Q: The target is a DUF6894 family protein from Sphingomonas, and the binder is a nanobody. The site sets greasy residues beside many acids. What chemistry does that demand?

Target sequence: MERPPADVFFDAMPRFYIHLENGEGVLEDEVGRDCADEQAARKEAVCAGADIIADELKGGFSSVTVTLVIEDQDHVRLMQVPMTASIT
Starting nanobody, numbered sequentially along the chain: EVQLVESGGGLVQAGGSLRLSCAASGSISNVYNSRWYRQAPGKQRELVASIYSGGSTYYVDSVKGRFTISRDNAENTLYLQMNSLKPEDTAVYYCWDFALGGGFRRYWGQGTQVTVSS

Predicted structure:
Amino acid sequence: MERPPADVFFDAMPRFYIHLENGEGVLEDEVGRDCADEQAARKEAVCAGADIIADELKGGFSSVTVTLVIEDQDHVRLMQVPMTASIT
Amino acid sequence: EVQLVESGGGLVQAGGSLRLSCAASGSISNVYNSRWYRQAPGKQRELVASIYSGGSTYYVDSVKGRFTISRDNAENTLYLQMNSLKPEDTAVYYCWDFALGGGFRRYWGQGTQVTVSS
């Protein structure tokens, strides 16, 4: 007995938008990326924030704060990921 | 693969000026910040200047007041205006972008030589 076809023949991964906020404003992600779910999108945002922080610290800044804002494909805000680092 | 391409380097006498340009070989969207780095022979690469998408800038102390970083968003081109050049500014200059488009990627240029003679 064959398994019936799924209700959706093409599994599309959800699209998420990951915006960047800092003390100077918001850089909006106009392109987005496909992630398996909200937790995958959060992991990607954390990785991006870590890269930003690393680059800023290597550039001589001693304190860095950025916030990643994750929206779904309808631009509904799902979560914020505030990230900070400092060298004391 | 998108690459950054510098131009405008060359030989100049001390006290002179050069304007470096950096353009992408393709489309880069949502640039968060752009930087110029430089590397003199036998030395580590150092940050020279940064510009962020909101317009704020940072300069290393040795170039403040002499160098100006700017970005033309319509032409997607990064500039470094270098005035009052000194022999110690001699280096290969690299442009660098960090962009949210394409998955939070760093882009590097190949470098352009700047030589300041005394």

A: It demands two things at once. The target's Leu20, Leu27 and Ile52 want apolar cover, while Glu24, Glu28, Glu30, Asp51, Asp55 and Glu56 want hydrogen bonds or positive charge. The starting binder offers Tyr32 and Leu100 to the greasy part, and Arg35 and Arg106 to the acids. Structures and binding outcomes here are all computed; plausible as they are, nothing has been measured.

Q: The first step changes CDR2, with Y58Q. What's the predicted binding verdict?

A: Indifferent: no real change is predicted, so the starting design remains the incumbent. The binder's Tyr58 lies against the target's Phe61, and Gln58 still does. The aromatic ring is probably not essential at this spot.

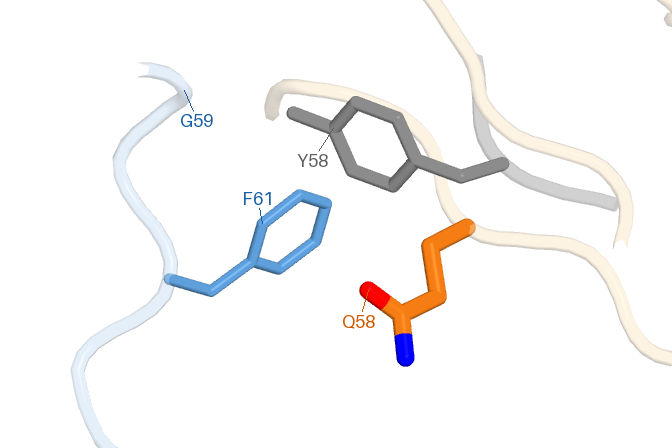
Y58Q beside the target's Gly59 and Phe61, with the old side chain gray, the new one orange and the target's residues blue. Throughout, dashed lines are the polar contacts of just the one model drawn; the description keeps to bonds found in a majority of the models.

Q: Next come Y52V in CDR2 + F104Y in CDR3. Is this variant predicted to bind the target more strongly?

A: Yes, it appears to bind more strongly, and it becomes the incumbent. Tyr52 gives up a hydrogen bond to the target's Glu56, but Val52 still touches Glu56 and adds Phe61. Tyr104 gains a hydrogen bond to the backbone of Ile18 and keeps its contact with Ala48. A likely reason is that tyrosine's hydroxyl adds polar bonding while its ring stays apolar, though the two mutations can't be credited separately.

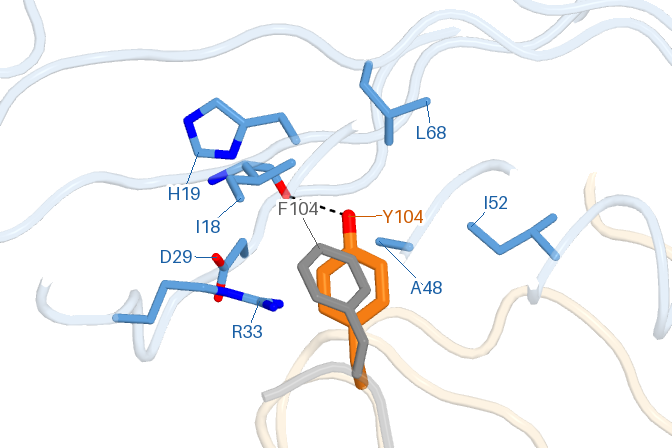
F104Y beside the target's Ile18, His19, Asp29, Arg33, Ala48, Ile52 and Leu68.

Q: Y32V in CDR1 + R106Y in CDR3 is the next step. What is the impact on predicted binding strength?

A: Predicted binding strength decreases, by a large margin, and the incumbent stays. In the incumbent, Tyr32 covers Leu20, Leu27 and Ile52 and hydrogen-bonds to Glu56, while Arg106 forms a salt bridge with Asp55. The model finds no dependable placement for the variant, so there are no new contacts to compare. Losing a positive charge opposite an acid may contribute.

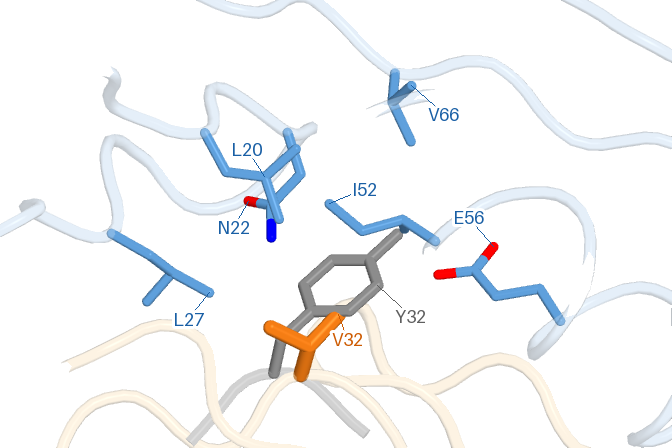
Y32V beside the target's Leu20, Asn22, Leu27, Ile52, Glu56 and Val66.

Q: Now S53M + G55S, both in CDR2, + L100I in CDR3. Keep the variant or drop it?

A: Keep it; predicted binding improves by a large margin, and this is the new incumbent. Ser53 offers only a backbone hydrogen bond to Asn22, whereas Met53 lies against Asn22, Glu24 and Leu27. Gly55 has no steady contact; Ser55 hydrogen-bonds to Glu24. Ile100 keeps Leu20 and Leu27, trading His19 and Glu28 for Asp29. The extra apolar surface of Met53 and the new polar bond plausibly help, but the gain belongs to the three together.

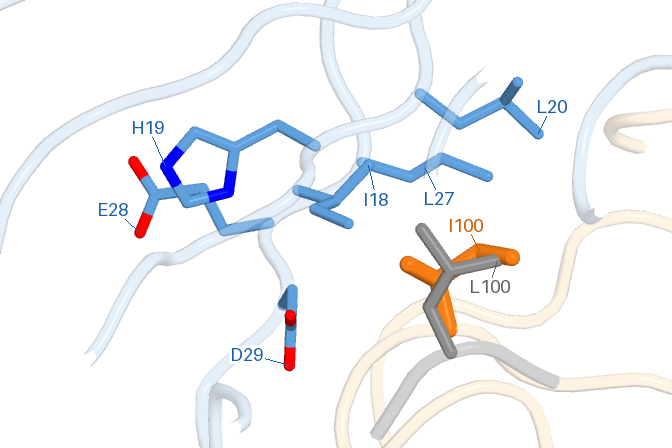
L100I beside the target's Ile18, His19, Leu20, Leu27, Glu28 and Asp29.

Q: The next step joins N30S in CDR1 + I100T in CDR3. What's the predicted verdict?

A: Unfavorable: weaker binding is predicted, and the incumbent holds. Ser30 keeps Leu27 and the backbone of Glu28 but loses Asn30's hydrogen bond to Glu30. Thr100 still meets Leu20 and gains hydrogen bonds to the backbones of Leu27 and Glu28, yet gives up packing against Leu27 and Asp29. Threonine is more polar than isoleucine, which may suit this greasy patch less.

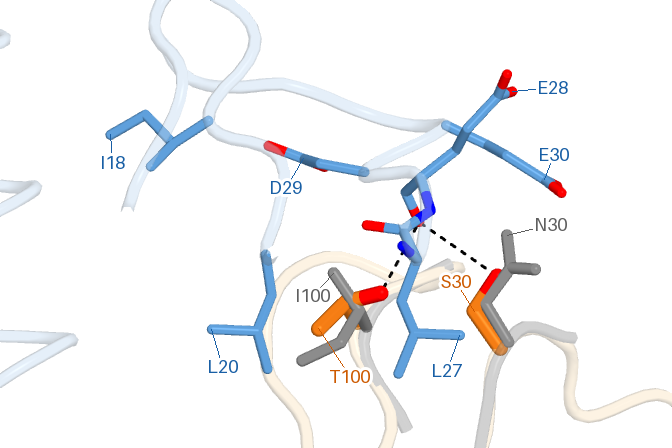
I100T and N30S beside the target's Ile18, Leu20, Leu27, Glu28, Asp29 and Glu30.

Q: G103K, in CDR3, comes alone. Is it predicted to bind more strongly?

A: No, it appears to bind far more weakly, so it is not carried forward. Gly103 sits at the edge of contact with Asp29, Val31 and Arg33; Lys103 makes no steady contact at all. Elsewhere, the binder's Ser29 and Asn30 lose their hydrogen bonds to Glu30. Perhaps the long side chain has no room where glycine fits.

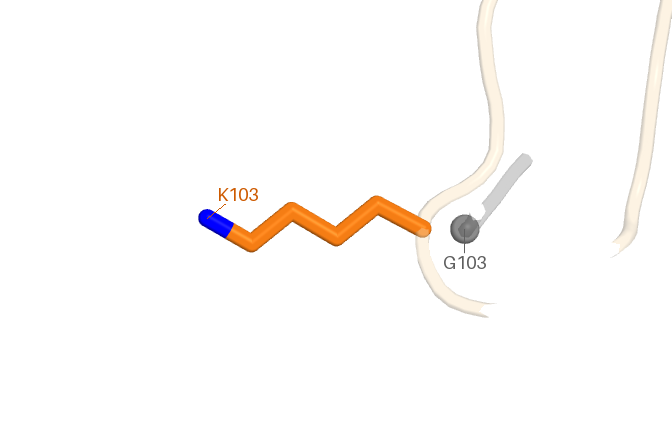
G103K, with the old binder laid onto the new pose; no target residue is close enough to be drawn.

Q: And S56T, in CDR2: what is its impact on predicted binding strength?

A: Predicted binding strength is unaffected, and the incumbent stays. Ser56 only grazes Phe61. Thr56 hydrogen-bonds to the target's Glu24, but Met53 loses its contact with Asn22. The two changes may roughly offset each other.

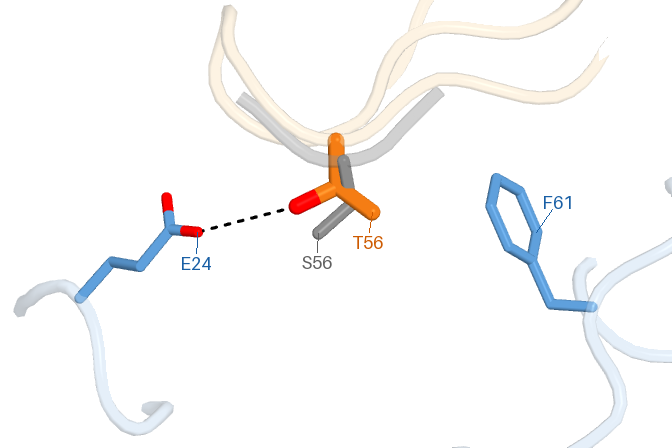
S56T beside the target's Glu24 and Phe61.

Q: Then S29E + N33I, both in CDR1, + I100L in CDR3. Keep or drop?

A: Drop it; binding is predicted to suffer. Ser29 hydrogen-bonds to the target's Glu30, and Glu29 puts a second negative charge there, which probably repels. Ile33 touches Asp55 and Glu56 but loses Asn33's hydrogen bond to Glu56. Leu100 keeps Leu20 and Leu27 and swaps Asp29 for Ile52. The loss can't be pinned on one mutation.

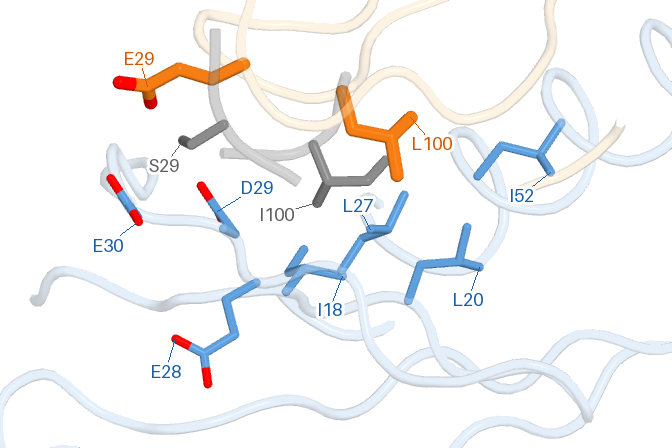
I100L and S29E beside the target's Ile18, Leu20, Leu27, Glu28, Asp29, Glu30 and Ile52.

Q: The following step is N33W in CDR1 + G101N + G103D in CDR3. What's the predicted verdict?

A: Unfavorable: much weaker binding is predicted, with no trustworthy placement. The incumbent, which stays, has Asn33 hydrogen-bonded to Glu56, Gly101 paired backbone to backbone with Glu30, and Gly103 close to Asp29. Asp103 would bring negative charge toward that acid, a possible part of the problem, but the contacts can't divide the blame.

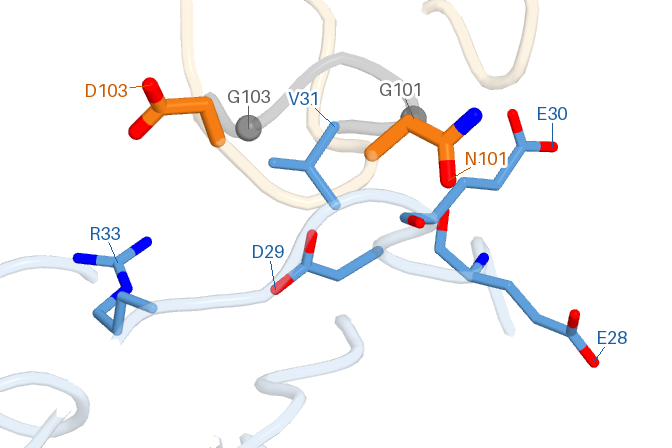
G101N and G103D, laid onto the earlier design's pose, beside the target's Glu28, Asp29, Glu30, Val31 and Arg33.

Q: I100M tests position 100 by itself. Is the variant predicted to bind more strongly?

A: No, it appears to bind far more weakly, and the incumbent remains. Met100 still covers Leu20 and Leu27 but loses Asp29, while Ser29 loses its hydrogen bond to Glu30. Methionine's longer, floppier chain may settle less well than compact isoleucine. The listed contacts don't fully account for so large a drop.

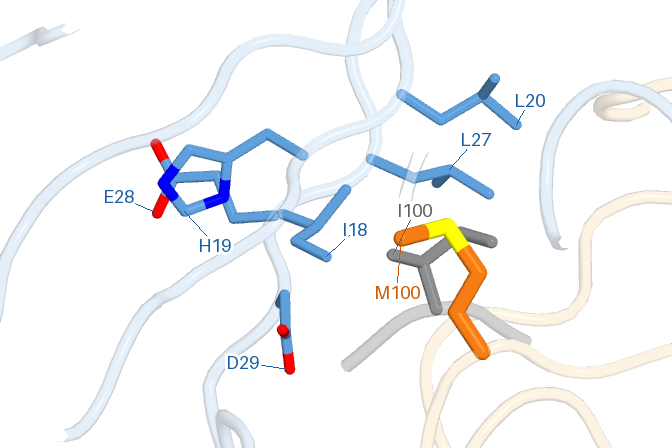
I100M beside the target's Ile18, His19, Leu20, Leu27, Glu28 and Asp29.

Q: Next, Y32I in CDR1 + Y104L in CDR3. What happens to predicted binding strength?

A: It decreases greatly, and the incumbent is unchanged. Ile32 keeps Leu20, Leu27 and Ile52 but loses Glu56. Leu104 keeps Ala48 and reaches Asp51, but loses Ile18 and Ile52, along with the hydrogen bond to Ile18's backbone. Leucine can't make that side-chain hydrogen bond, a likely part of the cost.

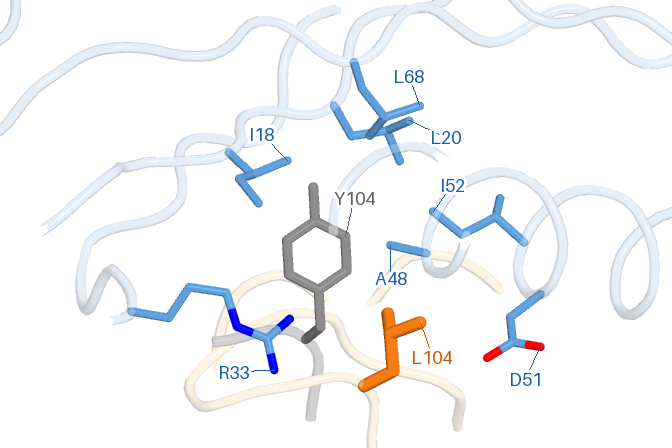
Y104L beside the target's Ile18, Leu20, Arg33, Ala48, Asp51, Ile52 and Leu68.

Q: S29L + Y32H in CDR1 + F98V in CDR3: keep or drop?

A: Drop it; predicted binding suffers. Leu29 can't replace Ser29's hydrogen bond to Glu30. His32 holds Leu20, Ile52 and a hydrogen bond to Glu56, but loses Leu27. Val98 no longer reaches Ile52, as Phe98 does. Smaller, more polar cover over the greasy patch is a plausible cause, shared among the three.

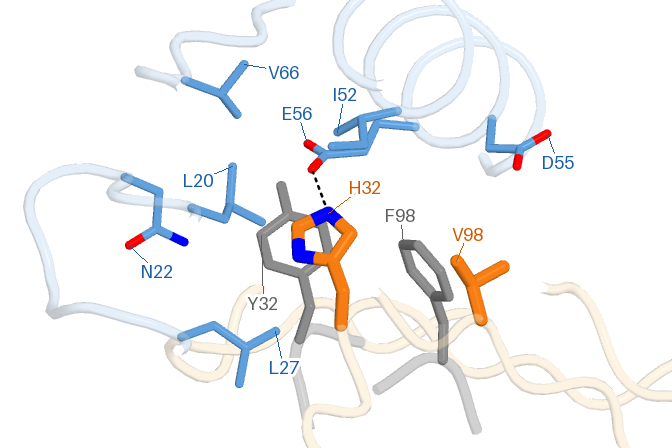
Y32H and F98V beside the target's Leu20, Asn22, Leu27, Ile52, Asp55, Glu56 and Val66.

Q: Then R35N in CDR1 + G101Y + R106N in CDR3. What's the predicted verdict?

A: Unfavorable: far weaker binding is predicted, and the whole pose shifts. The incumbent stays. Arg35 hydrogen-bonds to the backbone of Asp55, but Asn35 finds no steady partner. Arg106's salt bridge with Asp55 disappears, with Asn106 touching Leu27 instead. Tyr101 reaches Asp55 and Gly59 but gives up Gly101's backbone pairing with Glu30. Removing two positive charges from an acidic site probably hurts.

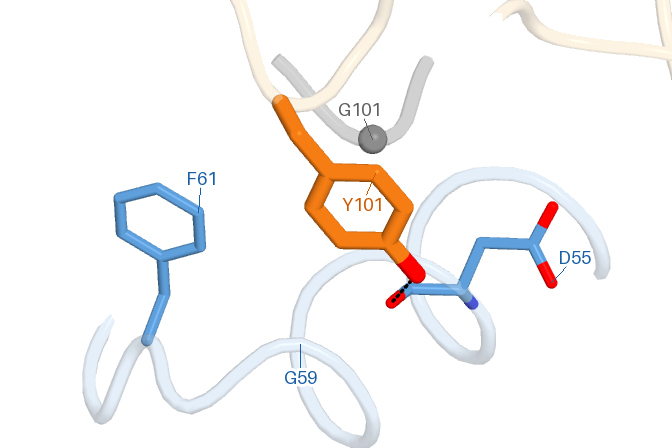
G101Y, with the old binder laid onto the new pose, beside the target's Asp55, Gly59 and Phe61.

Q: G102L in CDR3 is a single mutation. Is it predicted to bind more strongly?

A: Yes, it appears to bind more strongly, and it becomes the incumbent. Gly102 is only just within reach of Val31; Leu102 skirts both Val31 and Glu30. Nearby, Ile100 picks up His19 and Glu28 but loses Asp29, and Trp96 meets Asp55. Leucine's apolar side chain may suit Val31, though its direct contacts are slight.

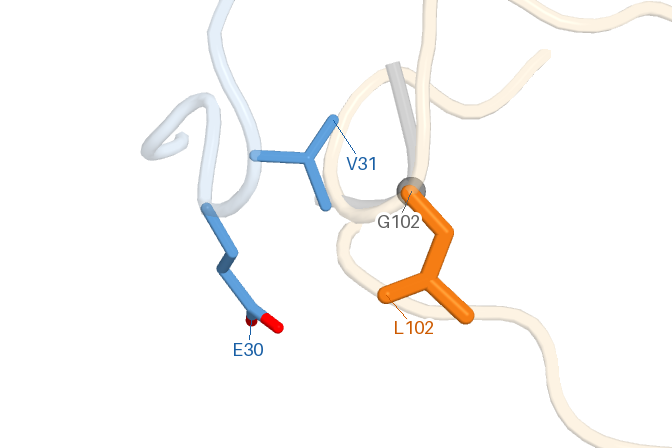
G102L beside the target's Glu30 and Val31.

Q: N30Y, in CDR1, tests position 30 alone. What is its impact on predicted binding strength?

A: Predicted binding strength decreases greatly, so the incumbent stays. Tyr30 keeps Leu27 and the hydrogen bond to Glu30, but loses the one to Glu28's backbone. Ser29 also loses Glu30, and Met53 loses Asn22. Tyrosine's bulk may disturb these neighbors.

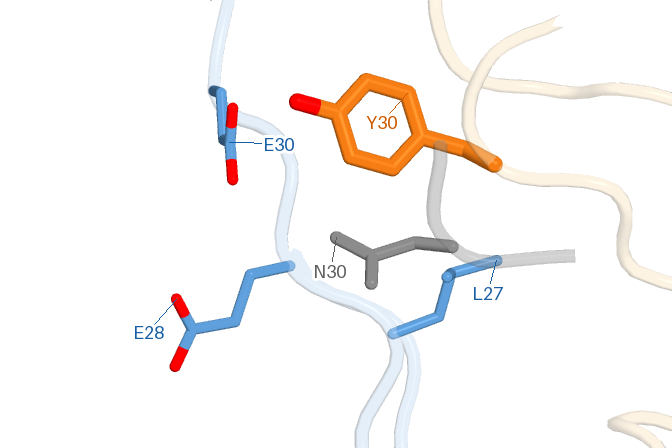
N30Y beside the target's Leu27, Glu28 and Glu30.

Q: Next is S56E in CDR2 + L102G in CDR3. Keep or drop?

A: Drop it; binding is predicted to weaken. The binder's Glu56 lies against Phe61, which Ser56 only grazes. Gly102 undoes the earlier leucine, and Ile100 loses His19 and Glu28. As G102L helped by itself, its reversal is a likely cost; how much Glu56 adds is unclear.

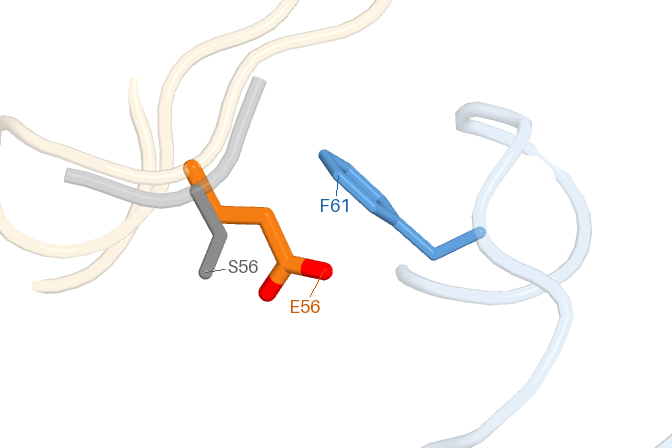
S56E beside the target's Phe61.

Q: So which design finishes as the best?

A: The incumbent carrying Y52V + F104Y + S53M + G55S + L100I + G102L. It is predicted to bind far more strongly than the starting design.

Final nanobody: EVQLVESGGGLVQAGGSLRLSCAASGSISNVYNSRWYRQAPGKQRELVASIVMGSSTYYVDSVKGRFTISRDNAENTLYLQMNSLKPEDTAVYYCWDFAIGLGYRRYWGQGTQVTVSS

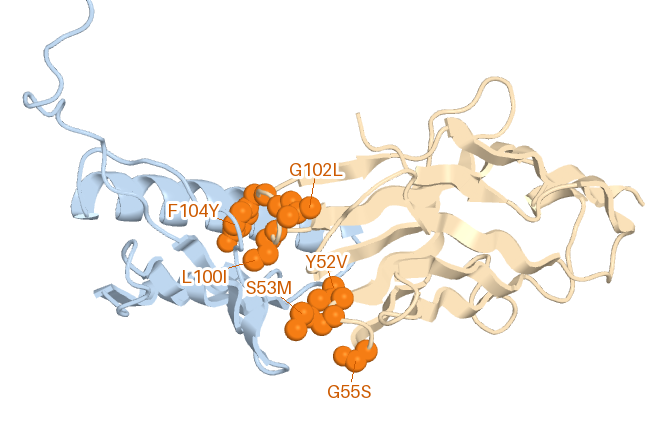
The whole final complex, with the target pale blue, the binder pale orange, and side chains that differ from the start as orange spheres.

Q: What does this target want from a binder?

A: The predictions favor apolar cover flanked by hydrogen bonds and positive charge. At position 100, isoleucine over Leu20 and Leu27 looks best: methionine fails alone, while threonine and leucine fail in company. Tyrosine suits position 32, where valine, isoleucine and histidine all appear in weaker variants, and also position 104, where it can bond to Ile18's backbone. Those two rest on combined mutations, as does the case for Met53 and Ser55 near Glu24.

Arginines at 35 and 106 answer Asp55, though neither is tested alone. Asn30 serves Glu28 and Glu30, and tyrosine there is costly. Small Ser29 also suits Glu30; avoid adding negative charge beside it. Leucine is favored at 102, but keep glycine at 103, where lysine alone does serious harm, and probably at 101. Positions 56 and 58 look more forgiving: S56T and Y58Q each change little.